A tyrosine sits amid the helical site considered here, with small hydrophobic residues, glutamates and lysines around it. The site belongs to a putative addiction module antidote protein from Sutterellaceae, and the sequence shown may be just one domain of it. The binder is a nanobody. All structures and binding effects described here come from computation rather than measurement.

Target sequence: MQESAQAIQEQASDSAPSEALESEGASRLYLAACFFEDKGDGRLIKQALNKIAKAKGISGVARASGLTRAGLYKALSDEGDPKLSTVLAIMKALDLTR

Starting nanobody: QVQLQESGGGLVQAGGSLRLSCAASGSIGTIDIMGWYRQAPGKQRELVAAIILGRIPVYANSVKGRFTISRDNAANTVYLQMNSLKPEDTAVYYCNVVADQGEKGLQSYWGQGTQVTVSS

Here is the predicted structure of the unmutated complex.
Amino acid sequence: MQESAQAIQEQASDSAPSEALESEGASRLYLAACFFEDKGDGRLIKQALNKIAKAKGISGVARASGLTRAGLYKALSDEGDPKLSTVLAIMKALDLTR
Amino acid sequence: QVQLQESGGGLVQAGGSLRLSCAASGSIGTIDIMGWYRQAPGKQRELVAAIILGRIPVYANSVKGRFTISRDNAANTVYLQMNSLKPEDTAVYYCNVVADQGEKGLQSYWGQGTQVTVSS
């Protein structure tokens, strides 16, 4: 836990301008924590990406990640098992890989 | 609607202590992050400390060992105990709550800010 907390802290300090920082910084912290808490089945990560994508707007995120809206919902559903490339495309569309 | 009630700021001499509190109320949903950011004049707002998923504390390196974040889950209240305060801790401190609001996803809520001034 403390090692993940340190990584989260460093990531947060490099974030964009004040308002974008508030939004992007919180999402990065949340996702990072989910990575460390996940049991290895990806459930927490899919839930996190889903919550963040809803907040940013599903249609825009789907478009930016190269998915249909239905494809995005399916990928992030409890039953979804997206390819790693799909997960990375979603994270990049959400600006979470920087 | 979510309301945040902040308290605990003020003027203190270097080496002193303050305790901030922030209580969240209203139609909150599931709270995924509660914490504190600060903004000094001419600087960007920065994370100070937060509790993630109700149990994972994170701290900025500049406050680690001096500040302690804690949470009263029953009261949806977060506290920041600030010890060994330095003039560079002077800033407006903002409570931040990030909650899952269902179809709206994660929504971020901010307090009005409370001034902390540390005199040398």
């Amino acid at each position: 836990m403390q090692e993940s907390a340190q990584a989260i802290q460093e990531q947060a300090s490099d974030s964009a301008p004040s308002e974008a920082l508030e939004s992007e910084g919180a999402s990065r912290l949340y996702l990072a924590a989910c990575f460390f808490e996940d049991k290895g089945d990806g459930r927490l990560i899919k839930q996190a990406l889903n919550k963040i994508a809803k907040a940013k707007g599903i249609s825009g995120v789907a478009r930016a990640s190269g998915l249909t809206r239905a494809g995005l919902y399916k990928a992030l559903s409890d039953e979804g098992d997206p390819k790693l490339s799909t997960v990375l495309a979603i994270m990049k569309a959400l600006d979470l890989t920087r | 609607q979510v309301q945040l009630q902040e308290s605990g700021g003020g003027l203190v001499q270097a080496g002193g202590s303050l305790r901030l509190s922030c209580a969240a109320s209203g139609s909150i949903g599931t709270i995924d992050i509660m914490g504190w950011y600060r903004q000094a004049p001419g600087k960007q707002r920065e994370l100070v400390a937060a509790i993630i998923l109700g149990r994972i504390p994170v701290y900025a390196n500049s406050v680690k060992g001096r500040f302690t974040i804690s949470r009263d889950n029953a009261a949806n209240t977060v506290y920041l105990q600030m010890n060994s305060l330095k003039p560079e801790d002077t800033a407006v401190y903002y409570c931040n709550v990030v909650a899952d609001q269902g179809e709206k996803g994660l929504q971020s809520y901010w307090g009005q800010g409370t001034q902390v001034t540390v005199s040398s």

Numbering runs sequentially along each chain and follows no antibody scheme. Every edit is to the nanobody, and each variant is compared with the template, meaning the best design up to that point.

## Variant 1: positions 52 and 53

What happens with I52W and L53Y in CDR2?

Result: The pair is predicted to be strongly deleterious. In the template, nanobody I52 rests against target L29, Y30 and A33, and L53 against target Y30 and E37. The variant yields no reliable binding pose. The aromatic rings may be too bulky for this helix face, though neither can be blamed individually.

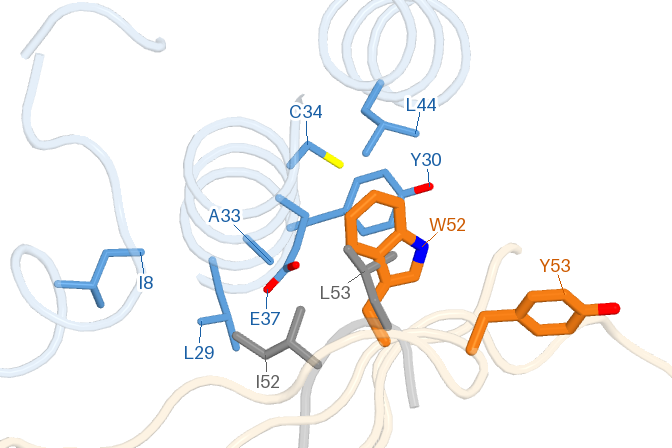
I52W and L53Y near target L29, Y30, A33 and E37, with old side chains gray, new ones orange and target residues blue. Only one of the repeated predictions is pictured each time, with dashes for its possible hydrogen bonds; the description keeps to bonds found in a majority of the models.

## Variant 2: positions 32 and 59

How does D32N in CDR1 fare alongside Y59L in CDR2?

Result: The edits are predicted to destabilize the complex. The pose shifts, and N32 keeps the aspartate's contact with target Y30 but loses its salt bridge to target K51. Position 59 has no consistent contact before or after, making the lost charge the likelier cause.

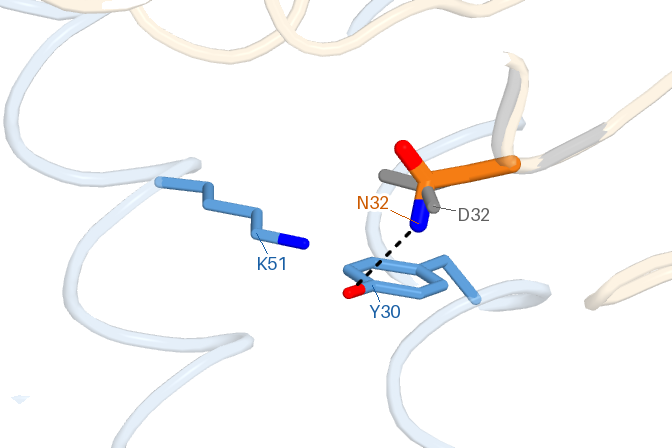
D32N beside target Y30 and K51, with the old binder superimposed on the new pose.

## Variant 3: positions 32 and 56

What comes of combining D32E with I56Y in CDR2?

Result: This variant is superior by the score and becomes the template. E32 preserves the contact with target Y30 and the salt bridge to target K51. Where I56 only touched target E37, Y56 also hydrogen-bonds to it and reaches target A33. In the adjusted pose, nanobody L53 meets target C34 and R55 lies against target E37. Tyrosine's ring and hydroxyl plausibly suit this mixed surface, but the edits share the credit.

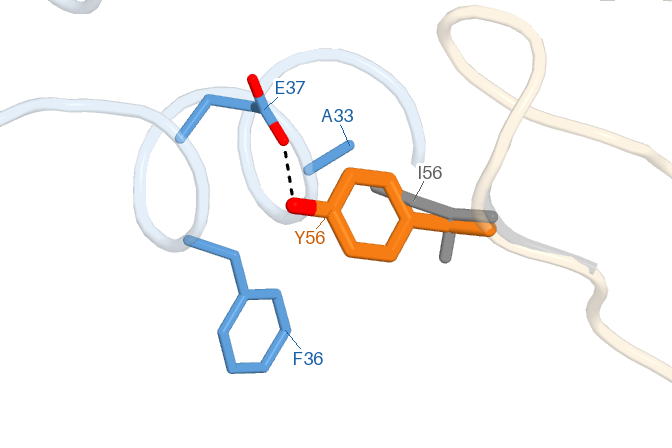
I56Y near target A33, F36 and E37, with the old binder superimposed on the new pose.

## Variant 4: position 53

What does L53V do on its own?

Result: It is predicted to destabilize the complex severely. L53 nestles among target Y30, A33, C34 and E37, whereas V53 makes no lasting contact and the nanobody adopts a different pose. Valine is shorter and branches next to the backbone, so it probably cannot fill leucine's place.

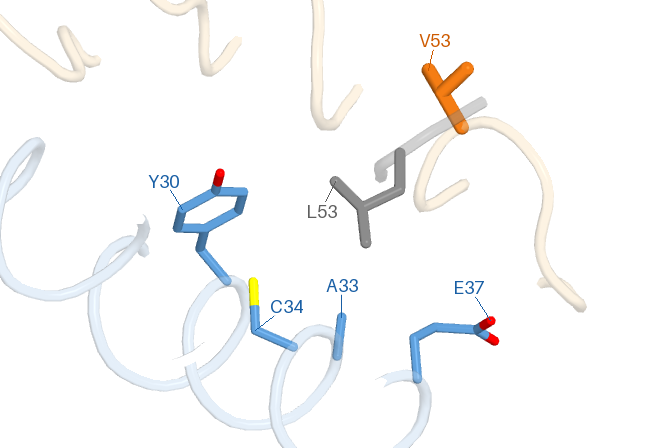
L53V with target Y30, A33, C34 and E37.

## Variant 5: positions 106 and 108

How do L106A and S108A in CDR3 compare with the template?

Result: They are far inferior by the score. In a shifted pose, A106 retains leucine's contact and backbone hydrogen bond with target K51 but no longer reaches target Y30. A108 merely grazes target P17 and S23, where serine had no consistent partner. The lost hydrophobic packing on the tyrosine is a likely cost.

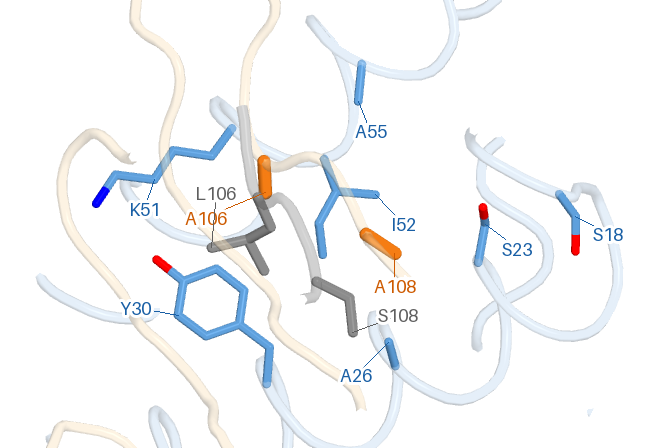
L106A and S108A near target S23, A26, Y30 and K51.

## Variant 6: positions 32 and 108

What follows from E32L together with S108F?

Result: The combination is predicted to be deleterious. L32 still touches target Y30 but cannot form glutamate's salt bridge to target K51, and nanobody L53 loses target C34. F108 finds new packing against target S23 and A26, apparently too little to compensate.

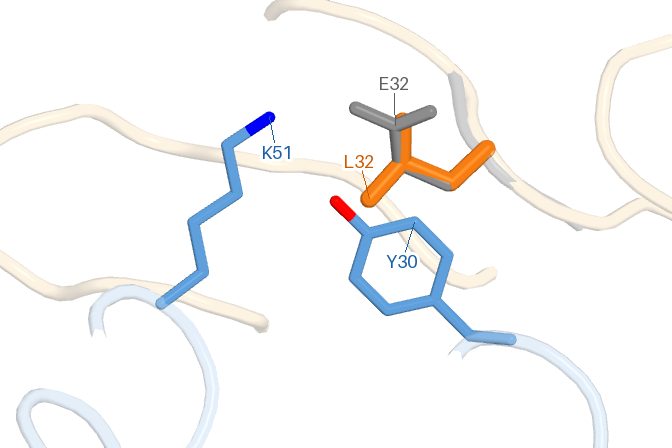
E32L beside target Y30 and K51, with the old binder superimposed on the new pose.

## Variant 7: positions 53 and 103

How does L53V behave when paired with E103Y in CDR3?

Result: The variant is far inferior by the score. No dependable pose emerges to replace the template's, in which L53 is closely packed and E103 only brushes target K54. L53V was already very damaging alone, so it could account for the outcome, and E103Y evidently offers no rescue.

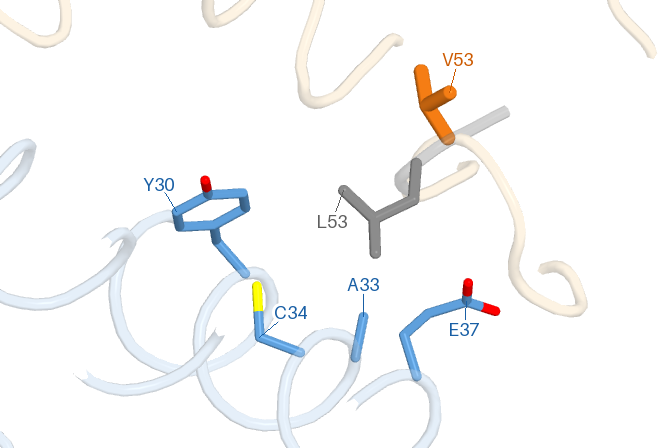
L53V near target Y30, A33, C34 and E37, with the variant superimposed on the earlier design's pose.

## Variant 8: position 32

What is the effect of E32R?

Result: This edit is predicted to be strongly deleterious. R32 stays against target Y30 as the pose shifts, but it puts a positive charge near target K51, formerly glutamate's salt-bridge partner. Turning attraction into repulsion would explain why this costs more than the variants with an uncharged residue here.

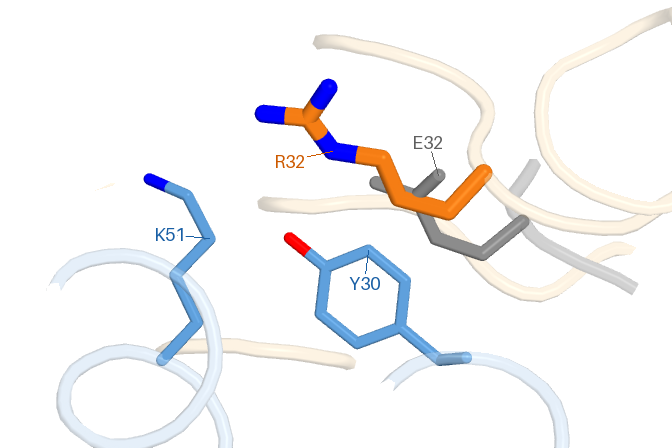
E32R beside target Y30 and K51.

## Variant 9: positions 52 and 100

Where does I52L lead when joined by D100Q in CDR3?

Result: The pair is predicted to destabilize the complex greatly. L52 touches target L29 and A33 as isoleucine did, while Q100 stays against target K51 without aspartate's salt bridge. The shifted nanobody gains contacts with target A16 and L21, and its I33 leaves target A26. The missing charge is a plausible cause, although the new shape at 52 may also matter.

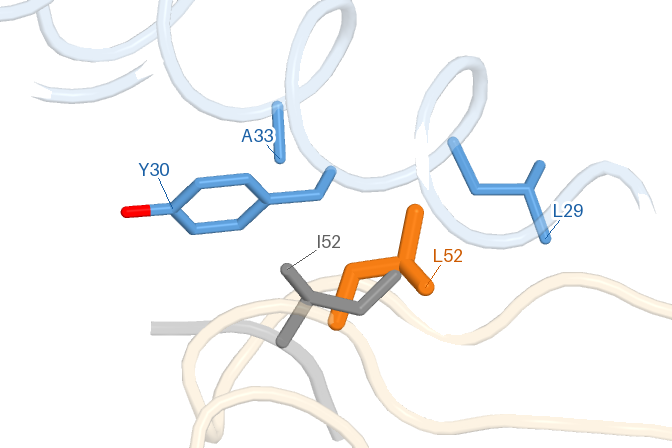
I52L with target L29, Y30 and A33.

## Variant 10: position 101

What does Q101E in CDR3 change?

Result: The edit is predicted to be beneficial, and it is carried into the template. Neither glutamine nor glutamate holds a steady contact with the target, so direct contacts do not explain the gain. The pose does move: nanobody V2 forms a backbone hydrogen bond with target A16, L4 packs against the same alanine, and nanobody I52 meets target Y30, while I33 leaves target A26.

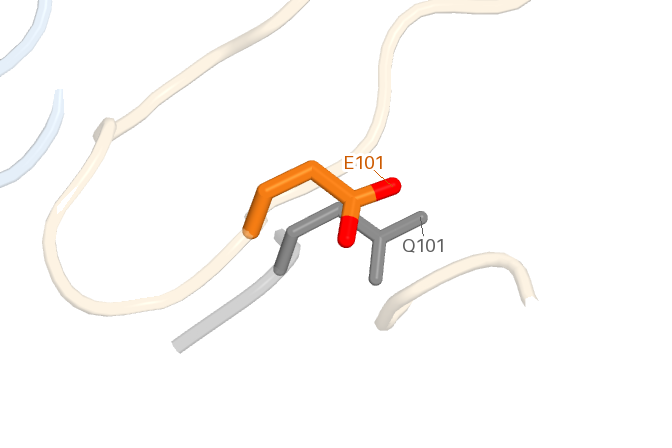
Q101E, with no target residue near enough to be drawn.

## Variant 11: position 32

How does the nanobody respond to E32D?

Result: The variant is inferior by the score. D32 keeps both the salt bridge to target K51 and the packing on target Y30, and even adds a hydrogen bond to that tyrosine. With the pose shifted, nanobody Q5 also touches target A12. These contacts do not explain the decline, though glutamate's extra length may allow a more comfortable geometry.

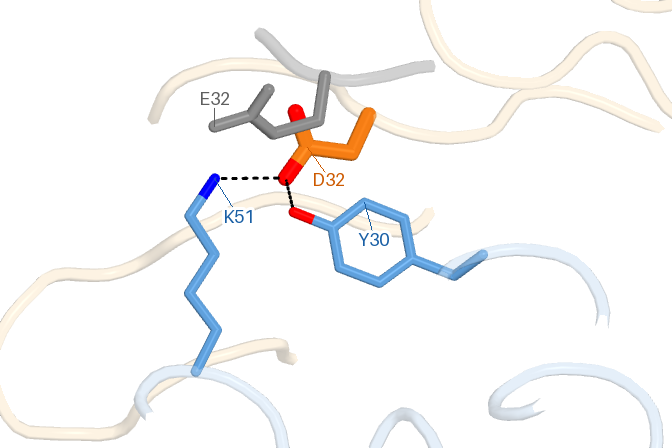
E32D beside target Y30 and K51.

## Variant 12: position 106

What does swapping isomers with L106I do?

Result: It is predicted to be highly deleterious. I106 keeps the contacts with target Y30 and K51, including the backbone hydrogen bond to the lysine, but loses leucine's packing and backbone bond with target L21. The shifted nanobody also lets go of target A16, while its R45 and W110 meet target E22. Branching beside the backbone may disturb how the loop sits.

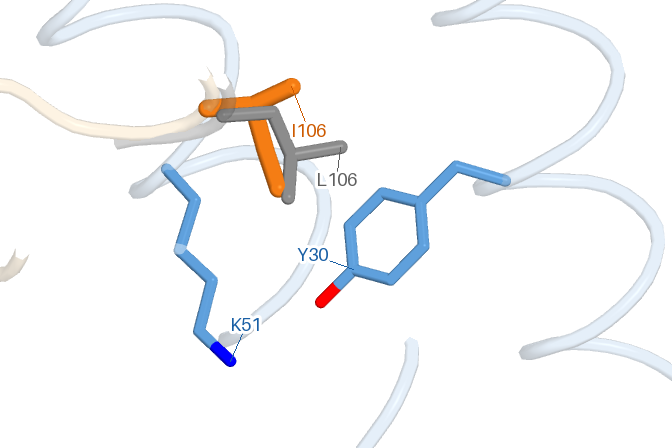
L106I near target Y30 and K51, with the old binder superimposed on the new pose.

## Variant 13: positions 32 and 108

What is the outcome of E32Q with S108G?

Result: Together they are predicted to destabilize the complex. Q32 has glutamate's reach and still touches target Y30, but it forms no salt bridge to target K51. G108 gives up serine's backbone hydrogen bond to target E19 and its contact with target L21, and the pose shifts. Either loss could contribute, and the first matches the other uncharged replacements at 32.

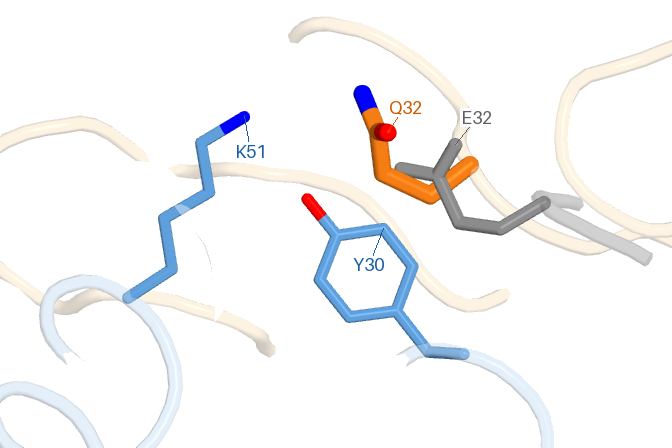
E32Q beside target Y30 and K51.

## Variant 14: positions 100 and 102

How do D100T and G102R in CDR3 perform?

Result: This variant is inferior by the score. T100 touches target K51 but lacks aspartate's salt bridge. R102 keeps glycine's backbone hydrogen bond to target K54, and the pose shifts away from target A16. Both edits make the loop more positive beside target lysines, which probably counts against them.

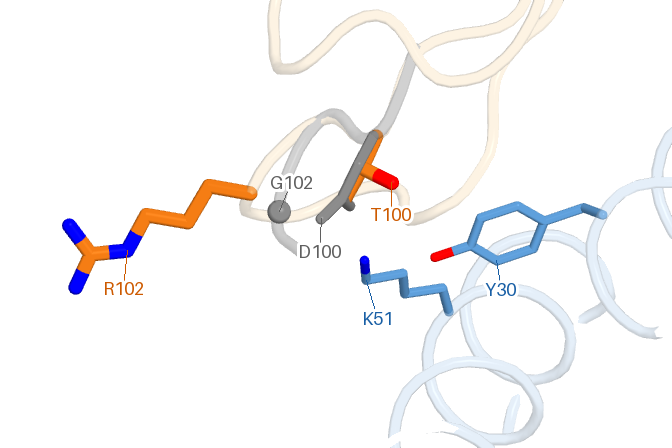
D100T and G102R with target Y30 and K51, the old binder superimposed on the new pose.

## Variant 15: positions 53 and 100

What do L53I and D100E do together?

Result: They are predicted to be severely deleterious. In the template, L53 fits against target Y30, A33 and C34, and D100 pairs with target K51. The variant has no trustworthy pose, despite conserving hydrophobicity and charge. Isoleucine branches early like valine, which casts suspicion on position 53, but the longer acid at 100 cannot be cleared.

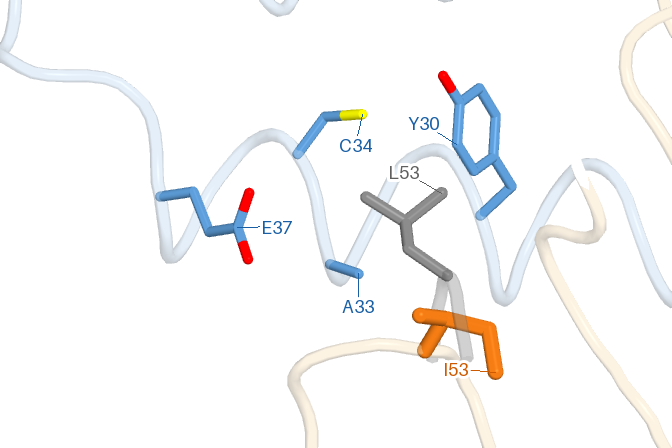
L53I with target Y30, A33, C34 and E37.

## Variant 16: positions 52 and 56

What happens when CDR2 takes I52P and Y56E?

Result: The variant is greatly inferior by the score. Nanobody I52 had covered target L29, Y30 and A33, while Y56 lay on target A33 and F36 and hydrogen-bonded to target E37. Now no pose is predicted with confidence. Proline may distort the loop, and glutamate may be repelled by target E37.

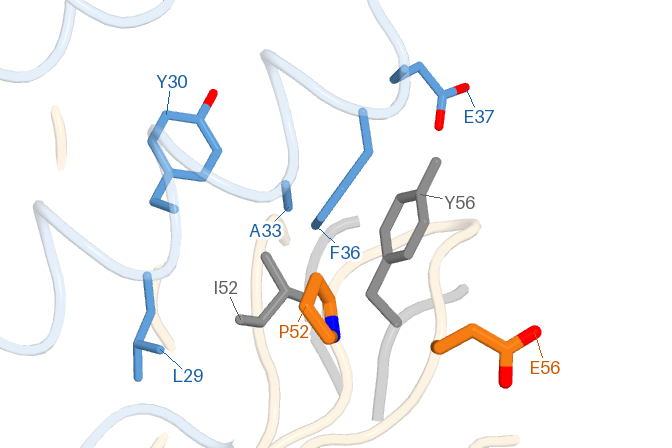
I52P and Y56E near target L29, Y30, A33, F36 and E37, with the variant superimposed on the earlier design's pose.

## Variant 17: positions 55 and 108

How does R55K in CDR2 fare with S108H?

Result: The pair is predicted to stabilize the complex, and both edits enter the template. K55 preserves arginine's packing and salt bridge with target E37. H108 rests on target S23, replacing serine's contacts with target E19 and L21. As the pose shifts off target A16, nanobody I33 regains target A26, and framework residues Y37 and R45 engage target E22, the arginine through a salt bridge. This reseating may explain the gain, which cannot be assigned to either edit alone.

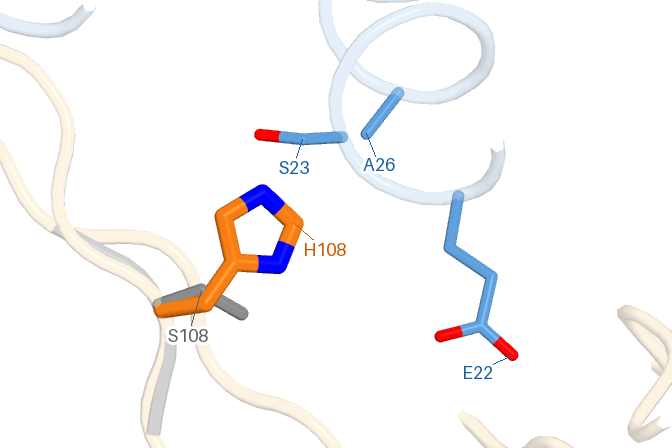
S108H near target E22, S23 and A26, with the old binder superimposed on the new pose.

## Variant 18: positions 55 and 56

What comes of restoring the starting residues with K55R and Y56I?

Result: The reversal is predicted to be strongly deleterious. R55 keeps the salt bridge to target E37. I56 touches that glutamate but loses tyrosine's hydrogen bond to it, along with the packing on target A33 and F36. The shifted pose also breaks nanobody R45's salt bridge to target E22. Since arginine served in earlier templates, losing the tyrosine seems the likelier cause.

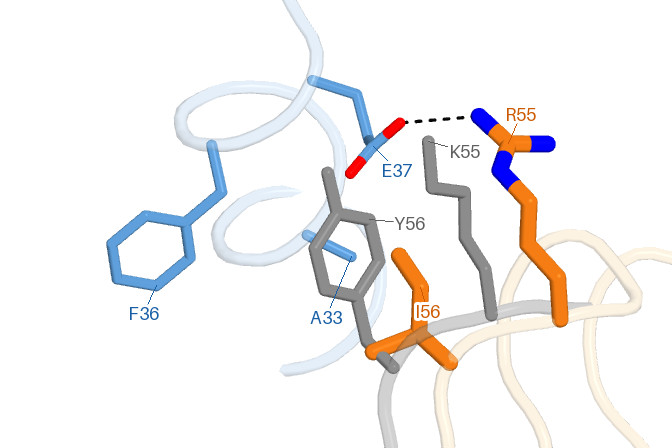
K55R and Y56I with target A33, F36 and E37.

## Variant 19: position 106

What is the effect of L106F?

Result: It is predicted to destabilize the complex markedly. F106 keeps leucine's packing on target Y30 and K51 and adds target I52, but the backbone hydrogen bond to the lysine disappears. Despite new contacts with target A5 and S13, nanobody L53 loses target C34 and E37, and Y56 loses target F36. The ring seems to fit poorly, making shape a plausible common problem for alanine, isoleucine and phenylalanine here.

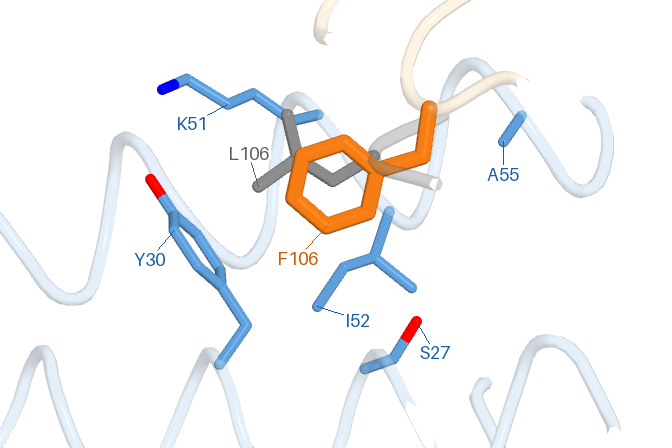
L106F among target S27, Y30, K51, I52 and A55.

## The resulting design

Variant 17 is the best overall, carrying D32E, R55K, I56Y, Q101E and S108H. It is far superior to the starting nanobody by the score, and its interface is predicted with confidence.

Final sequence: QVQLQESGGGLVQAGGSLRLSCAASGSIGTIEIMGWYRQAPGKQRELVAAIILGKYPVYANSVKGRFTISRDNAANTVYLQMNSLKPEDTAVYYCNVVADEGEKGLQHYWGQGTQVTVSS

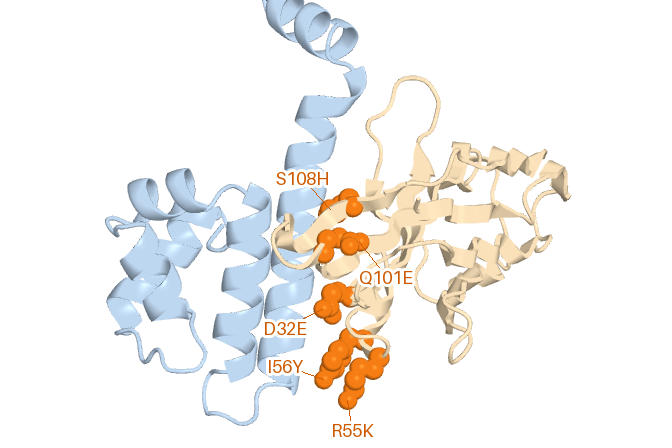
The final complex, with the target pale blue, the binder pale orange and side chains that differ from the start shown as orange spheres.

## What the target wants from a binder

The predictions favor aliphatic side chains of the right shape around target Y30. Binder L53 and L106 have the clearest support, since even single hydrophobic replacements fare much worse. Binder I52 covers target L29, Y30 and A33, though it is only ever changed alongside another edit.

Near target K51, the predictions favor acids: glutamate over aspartate at binder position 32 and, less certainly, aspartate at 100. Glutamate is also preferred to glutamine at 101, without a steady contact. Target E37 is best served by a positive side chain at binder position 55 and a tyrosine at 56 that offers both packing and a hydrogen bond. In the best model, binder H108 meets target S23, while framework Y37, R45 and W110 gather around target E22.

The predictions argue against an uncharged or, especially, positive residue at binder position 32, against early branching at 53 and 106, and against shrinking or enlarging those leucines. Extra contacts elsewhere do not appear to make up for disturbing the fit around target Y30 and K51.